An antibody Fv against an Lrp/AsnC family regulator

The starting design is an antibody Fv that sits on a mostly helical face of an Lrp/AsnC family transcriptional regulator from Thermoprotei. All the structures and binding effects here are computed predictions; none is measured.

Target: MPIYNVYIVSYDEKFIEEVERELSRLSRILKKSRSIVVKSLYYYRVECQGEEELGSALKRLVDVGVISWAKVERTMG

Starting design: VH: QVQLVQSGAEVKKPGASVKVSCKAFGYTFTSYAIHWVRQAPGQGLEWVGWIDPNSGKTNYAQKFQGRVTMTRDTSISTAYMELSRLRSDDTAVYYCARFRLSSPGDNIWGQGTMVTVSS VL: DIQMTQSPSSVSASVGDRVTIACRASESIRKLFNWYQQRPGKAPQLLIYAASKLASGVPSRFSGSGSGTDFTLTINSLQPEDFATYYCQQYYSYPWTFGGGTKLEIK

Computed backbone of the complex, before any changes:
């Protein structure tokens, strides 16, 4: 299964549990951390069957205002 | 054909309990929270709480804490709300609604269940 | 709790009119905000989510706007089926809270 890096910016920490719930529906979270320099920046390493569904879910979270920004990058799987 | 179908109307005396059911059709039941909202006759909408059908985790409005219990049976895609120690101001239509914060447009409501508490 | 203040409480209008309904949150809720339509004897139905996005099957004569604390619902060219009660709602924090409603009546 391919492995991805997911970067999320959220200024409302109370929504991070919902974000992680959404990621867990679509993928297996392998690692999570929060930037010590930029507190609004969250990082996840996930195992996921397909990037398209993951990217679409993150875009929906941005579009509805739950998070400010997201990026998905494929790693060596 | 996404649909939430609720149990029928109930008439109760003060001090009794009521348990309302909400059966889900046409979607993966564990993918959305089930929220309960009530509406007293001629009045607005009041949130009671929610249940996550996947984990069974609940969150109740403070006003109902200690009197409400929300449960589910994933094998029959059904959520339940039980309200105890009923009083006349609990008379309302009780709605279930599915909701997911990441997809808020997928909000669908059941038809409502009238609960009448008469002294 | 976040108070939702909806105005007006009722509106009398004619078919073809443009109607605007306002809702104010007591603190910022960003765009985590819905509009609902409720016809007599029926459950509420979602019209607008995320402040401005049309729910599936909702006619384009409905539109929503706003962010933060001030939100509006606009109905362009009112139709007979639009005579109902409208509720605003925030889903930014629990408890969910709703506006008091706006009853839209035929003139």
């Amino acid at each position: 299964m391919p492995i991805y890096n997911v970067y999320i910016v959220s200024y409302d920490e109370k929504f991070i549990e919902e974000v992680e719930r959404e990621l867990s529906r679509l993928s297996r979270i392998l690692k999570k951390s929060r930037s010590i320099v930029v507190k609004s920046l969250y990082y996840y390493r996930v195992e996921c069957q397909g990037e398209e569904e993951l990217g679409s879910a993150l875009k929906r979270l941005v579009d509805v205002g739950v998070i400010s920004w997201a990026k998905v990058e494929r790693t060596m799987g | 054909q996404v649909q939430l179908v609720q149990s029928g109307a109930e008439v109760k005396k003060p001090g009794a309990s009521v348990k309302v059911s909400c059966k889900a059709f046409g979607y993966t039941f564990t993918s959305y929270a089930i929220h309960w909202v009530r509406q007293a006759p001629g009045q607005g909408l009041e949130w009671v709480g929610w249940i996550d059908p996947n984990s069974g985790k609940t969150n109740y409005a403070q006003k109902f804490q200690g009197r409400v219990t929300m449960t589910r049976d994933t094998s029959i895609s059904t959520a339940y709300m039980e309200l105890s120690r009923l009083r006349s101001d609990d008379t309302a239509v009780y709605y279930c609604a599915r909701f997911r914060l990441s997809s808020p447009g997928d909000n669908i409501w059941g038809q409502g269940t009238m609960v009448t508490v008469s002294s | 709790d976040i108070q939702m203040t909806q105005s007006p409480s009722s509106v009398s209008a004619s078919v073809g009119d443009r109607v605007t309904i306002a809702c104010r949150a007591s603190e910022s809720i960003r765009k985590l905000f819905n509009w609902y339509q409720q016809r007599p004897g029926k459950a509420p139905q979602l019209l607008i989510y995320a402040a401005s996005k049309l729910a599936s099957g909702v006619p384009s004569r409905f539109s929503g706007s706003g962010s933060g604390t001030d939100f509006t619902l606009t109905i362009n060219s009112l139709q007979p089926e639009d005579f109902a009660t409208y509720y605003c709602q925030q889903y930014y924090s629990y408890p969910w809270t709703f506006g008091g409603g706006t009853k839209l009546e035929i003139k």

Numbering is sequential along each chain. Binder residues are marked heavy or light, and the rest belong to the target.

Heavy CDR-H3 supplies much of the interface. Heavy Leu101 lies against Phe15, Glu18 and Val66, heavy Ser102 hydrogen-bonds to Glu22, heavy Pro104 rests on Val64, and heavy Arg100 sits near the like charges of Arg25 and Arg60. Alongside, light Leu32 and light Tyr92 meet Phe15, while light Arg30 reaches the Gly65 backbone. This design is the first reference, and a variant replaces the reference only if predicted to bind better.

Step 1 is heavy L101K, replacing the leucine against Phe15, Glu18 and Val66. Following this mutation, the binder is predicted to bind less tightly. No reliable pose emerges, but a charged amine probably suits this largely hydrophobic patch poorly, even with Glu18 nearby.

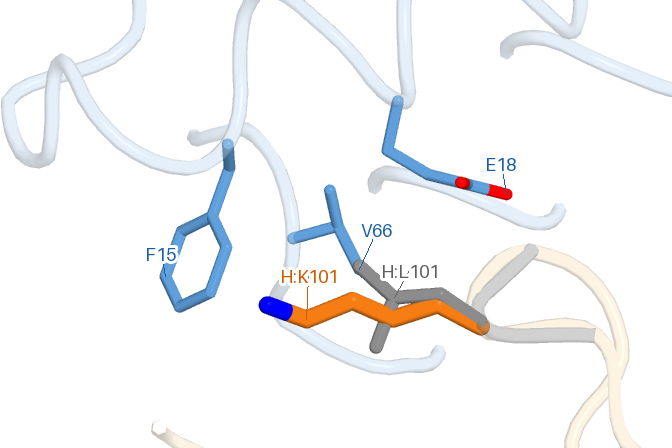
Heavy L101K laid onto the earlier pose, with the old side chain gray, the new one orange, and target Phe15, Glu18 and Val66 blue. Dashes in these pictures mark polar contacts in a single prediction; some don't hold up in repeat predictions, and the text doesn't count them.

Step 2, light Y91F, removes the hydroxyl from a tyrosine with no persistent target contact. Applied to the reference, it is predicted to favor binding, and it is carried forward. The phenylalanine meets Val64, which light Ala50 no longer touches. Heavy Trp50 also gains contact with Arg21, and heavy Arg100 forms a salt bridge with Glu22. A fully nonpolar ring probably settles more easily against the valine.

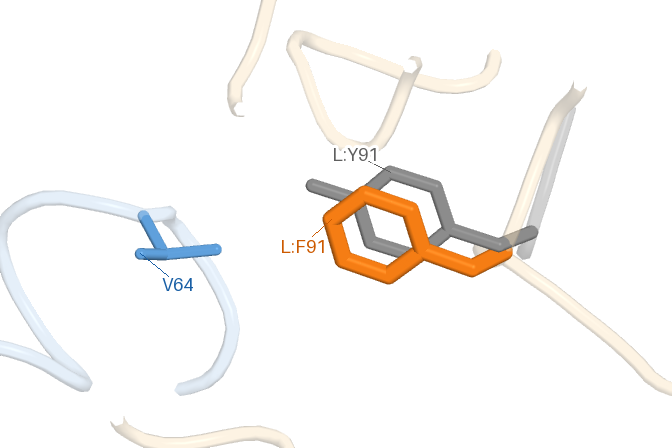
Light Y91F with target Val64.

Step 3, heavy S31D, changes a serine that only grazes Arg25. Compared with the reference, the variant shows essentially no change in predicted affinity. The aspartate forms a salt bridge with Arg25, but heavy Trp50 leaves Arg21 and heavy Leu101 leaves Phe15, which may cancel the benefit.

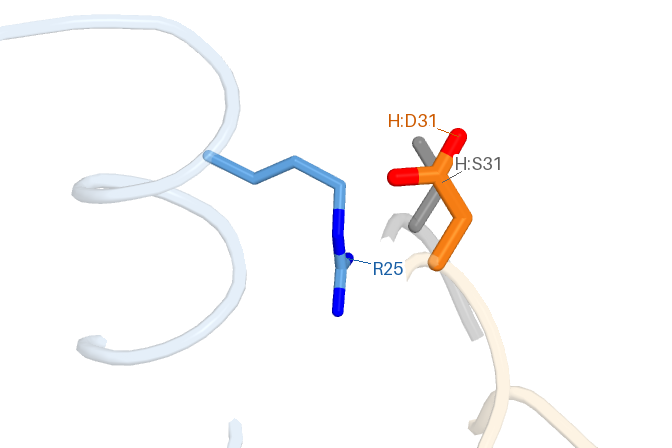
Heavy S31D with target Arg25.

Step 4 is light R30H, where the arginine pairs with Asp12 and hydrogen-bonds to the Gly65 backbone. With histidine there, the binder is expected to hold less tightly. Its pose is uncertain, though a shorter, mostly neutral side chain would plausibly struggle to keep both interactions.

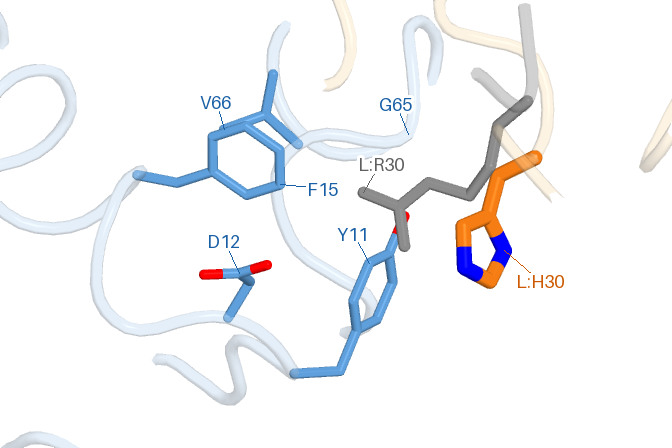
Light R30H with target Asp12, Phe15 and Gly65.

Step 5 combines light L32Y, F91Y and S93D. The leucine touches Phe15 and Val64, the phenylalanine Val64, and the serine Lys14. Together the mutations are predicted to disfavor binding. The variant cannot be placed reliably; hydroxyls beside hydrophobic residues may be costly, consistent with step 2, but no single mutation can be blamed.

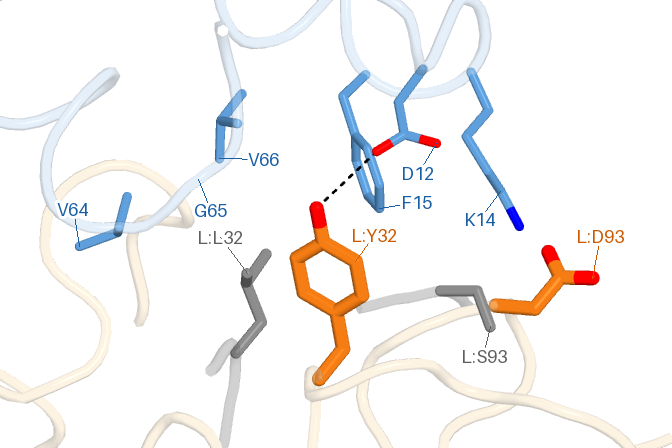
Light L32Y and S93D with target Lys14, Phe15 and Val64.

Step 6 brings heavy R100T, heavy S102A and light Y92F. The arginine pairs with Glu22, the serine hydrogen-bonds to it, and the tyrosine lies on Lys14 and Phe15. Against the reference, computed affinity is about the same. The threonine hydrogen-bonds to Glu22, the alanine cannot do so through its side chain, and the phenylalanine gains a backbone bond to Lys14 while leaving Phe15. Gains and losses may balance.

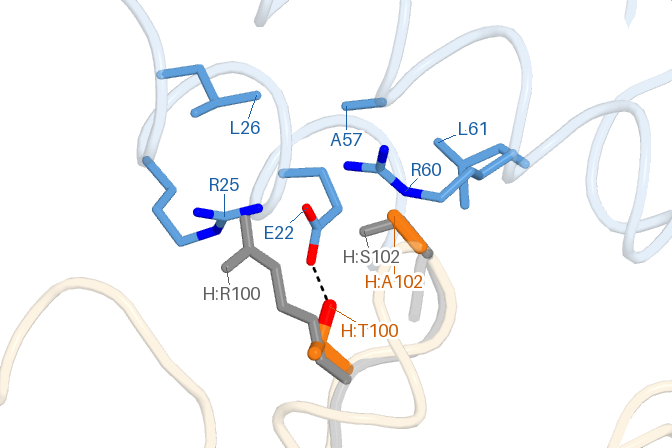
Heavy S102A and R100T with target Glu22, Arg25, Arg60 and Leu61.

Step 7, light Y94F, alters a tyrosine that just brushes Glu18. Afterward, the binder is predicted to bind about as tightly as the reference. The phenylalanine finds no lasting contact, suggesting that the hydroxyl contributes little in this setting.

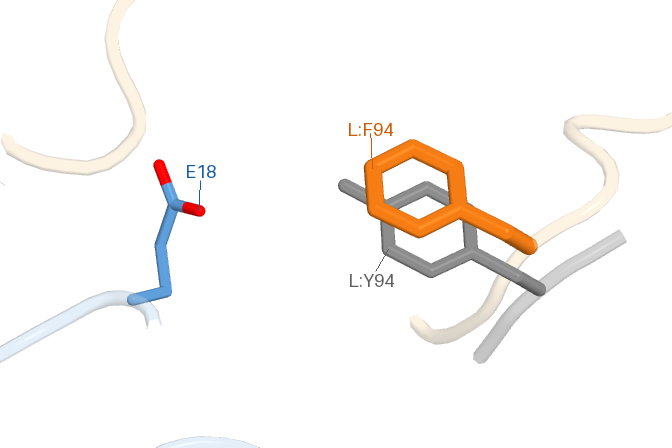
Light Y94F with target Glu18.

Step 8 is heavy R100F, replacing the arginine that pairs with Glu22 but sits close to Arg25. The mutation is modelled as binding-neutral. The ring lies against both residues, so relief of charge repulsion may be offset by loss of the salt bridge.

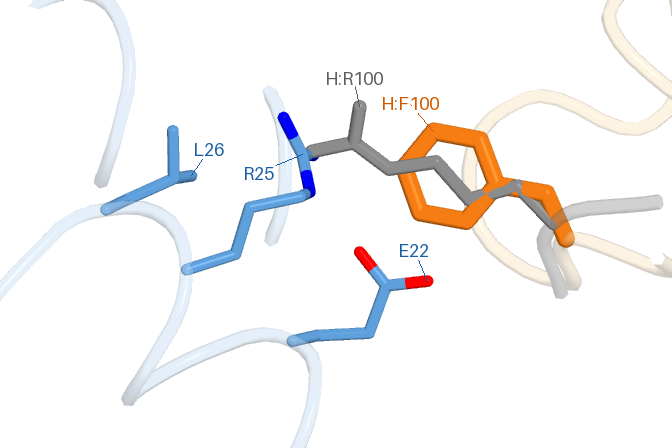
Heavy R100F with target Glu22, Arg25 and Leu26.

Step 9 makes heavy R100T alone, at the same arginine beside Glu22 and Arg25. Relative to the reference, this binder shows a predicted gain in affinity and takes its place. The threonine hydrogen-bonds to Glu22. Its likely advantage is that it removes the positive charge near Arg25 while, unlike phenylalanine, still offering Glu22 a polar partner.

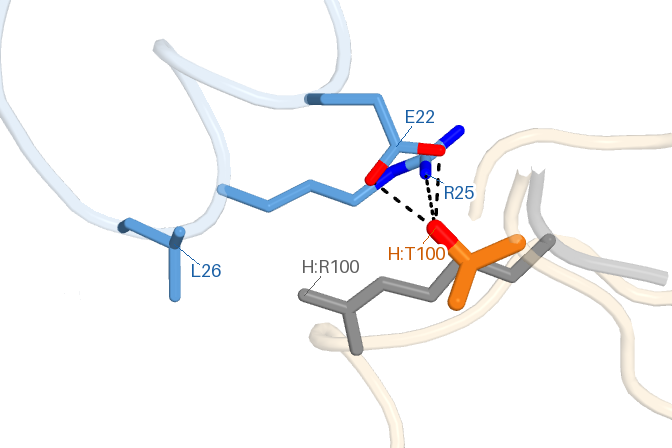
Heavy R100T with target Glu22, Arg25 and Leu26.

Step 10 applies heavy L101K to this reference, where the leucine contacts Glu18 and Val66 and its backbone bonds to Glu22. Following the mutation, binding is predicted to be far weaker. There is no dependable pose, and the cost of burying a charge is again a plausible cause.

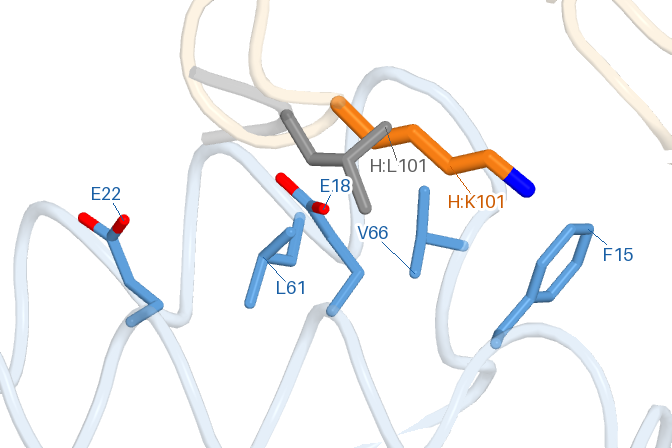
Heavy L101K with target Phe15, Glu18, Glu22, Leu61 and Val66.

Step 11 joins heavy L101Y, heavy S102D and light L32F. The heavy leucine touches Glu18 and Val66, the serine bonds to Glu22 and Arg60, and the light leucine meets Phe15 and Val64. The set strongly disfavors binding in the prediction. The new contacts are unresolved. Larger rings may crowd the interface and aspartate may repel Glu22, but these effects cannot be separated.

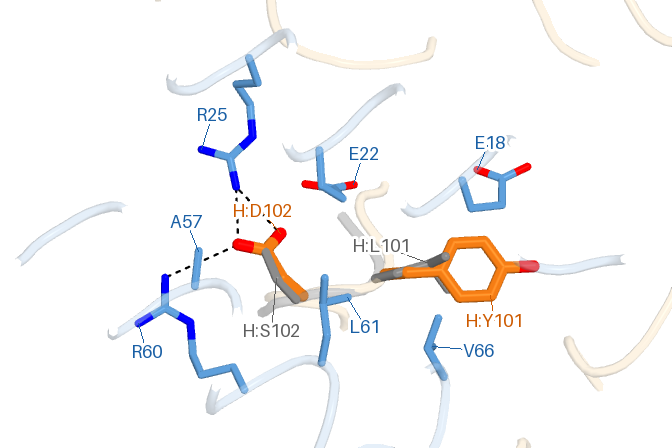
Heavy S102D and L101Y with target Glu18, Glu22, Arg60 and Val66.

Step 12, heavy P104Q, replaces the proline resting on Val64. Compared with the reference, the variant loses predicted affinity. The glutamine makes no stable contact, and light Arg30 loses its salt bridge to Asp12. Proline probably supplies both a compact nonpolar surface and a restraint on the loop.

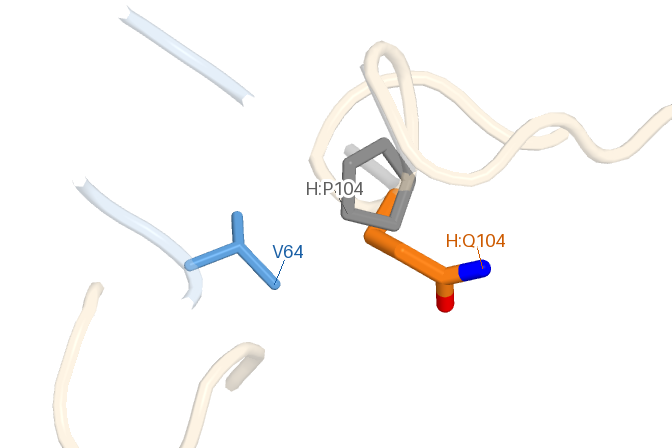
Heavy P104Q with target Val64.

Step 13, heavy L101V, shortens the leucine against Glu18 and Val66. With valine, the binder is expected to bind far less tightly. Both contacts persist, but the backbone hydrogen bond to Glu22 disappears. A shorter, beta-branched residue may shift the loop, although the contacts hardly explain so large a loss.

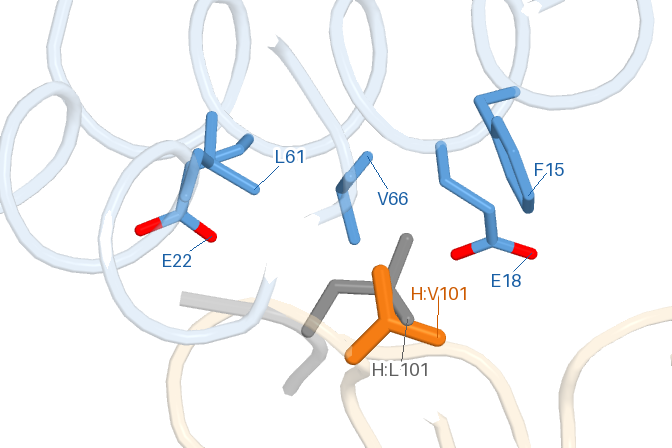
Heavy L101V with target Phe15, Glu18, Glu22 and Val66.

Step 14 is heavy K57L, removing a positive charge near Arg21. Applied to the reference, it is predicted to disfavor binding. The leucine meets Phe15 and Glu18 in a different pose, so the added hydrophobic group may encourage a poorer docking arrangement.

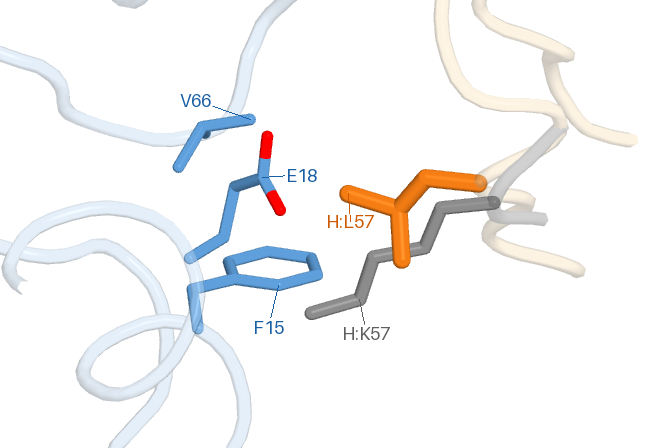
Heavy K57L, with the old binder laid onto the new pose, beside target Phe15, Glu18 and Val66.

Step 15 is heavy S102A alone. The serine bonds to Glu22 through its hydroxyl and to Glu22 and Arg60 through its backbone. The variant shows lower computed affinity than the reference. Alanine keeps the Arg60 bond and touches Glu22 and Leu61, but the hydrogen bonding to Glu22 is gone. That likely explains the loss, and may have masked the threonine's benefit in step 6.

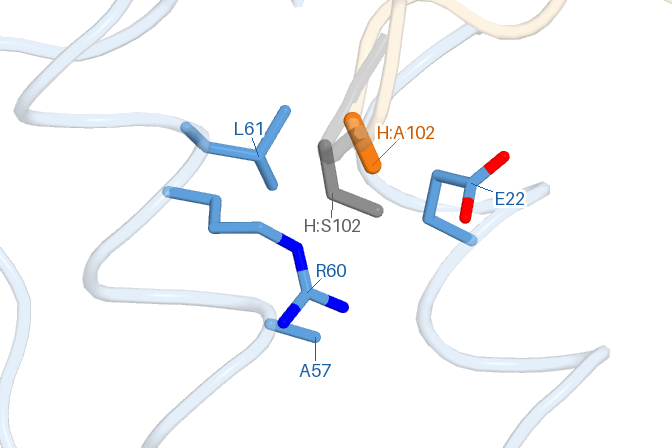
Heavy S102A with target Glu22, Ala57, Arg60 and Leu61.

Step 16 combines heavy A33D, light I29V and light Y92F. The alanine scarcely reaches Arg25, the isoleucine has no regular target contact, and the tyrosine lies on Lys14 and Phe15. Following these mutations, the binder is predicted to bind more tightly, and all three are kept. The aspartate forms salt bridges with Arg21 and Arg25, while contacts at both light positions are unchanged. Charge pairing is a plausible reason, though no variant isolates it.

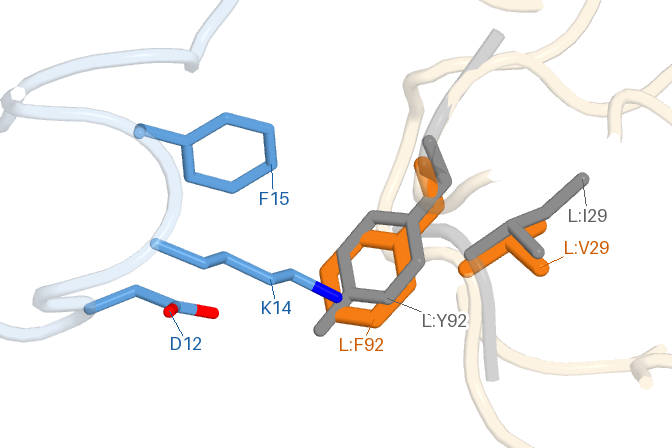
Light Y92F and I29V with target Asp12, Lys14 and Phe15.

The best design overall therefore carries heavy A33D and R100T with light I29V, Y91F and Y92F. Its interface is confidently modelled, and it is predicted to bind far better than the start.

Final design: VH: QVQLVQSGAEVKKPGASVKVSCKAFGYTFTSYDIHWVRQAPGQGLEWVGWIDPNSGKTNYAQKFQGRVTMTRDTSISTAYMELSRLRSDDTAVYYCARFTLSSPGDNIWGQGTMVTVSS VL: DIQMTQSPSSVSASVGDRVTIACRASESVRKLFNWYQQRPGKAPQLLIYAASKLASGVPSRFSGSGSGTDFTLTINSLQPEDFATYYCQQFFSYPWTFGGGTKLEIK

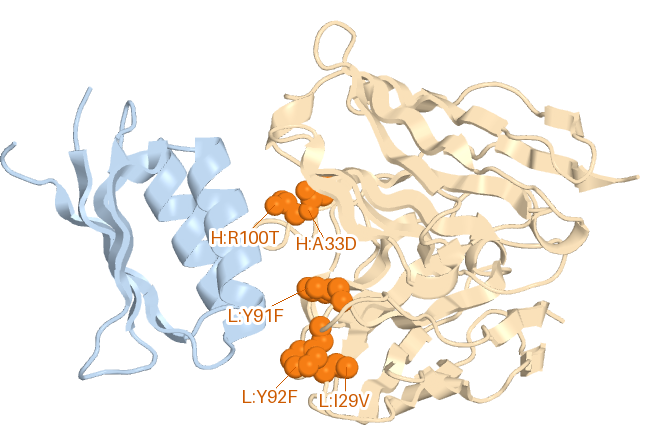
The final complex, with the target pale blue, the binder pale orange and side chains that differ from the start as orange spheres.

For this target, the predictions favor closely fitted nonpolar side chains over Phe15, Leu61, Val64 and Val66: heavy Leu101 and Pro104, light Leu32 and Phe91, and an aromatic ring at light 92. Glu22 is best served by small hydroxyl-bearing residues, heavy Thr100 and Ser102. Arg21 and Arg25 appear to suit acidic partners, heavy Asp33 and Asp52, although a salt bridge from heavy 31 brings no net gain. The predictions argue against lysine or valine at heavy 101, removing the hydroxyl at heavy 102 or adding polar groups against Val64, and they prefer light Arg30 to histidine and heavy Lys57 to leucine.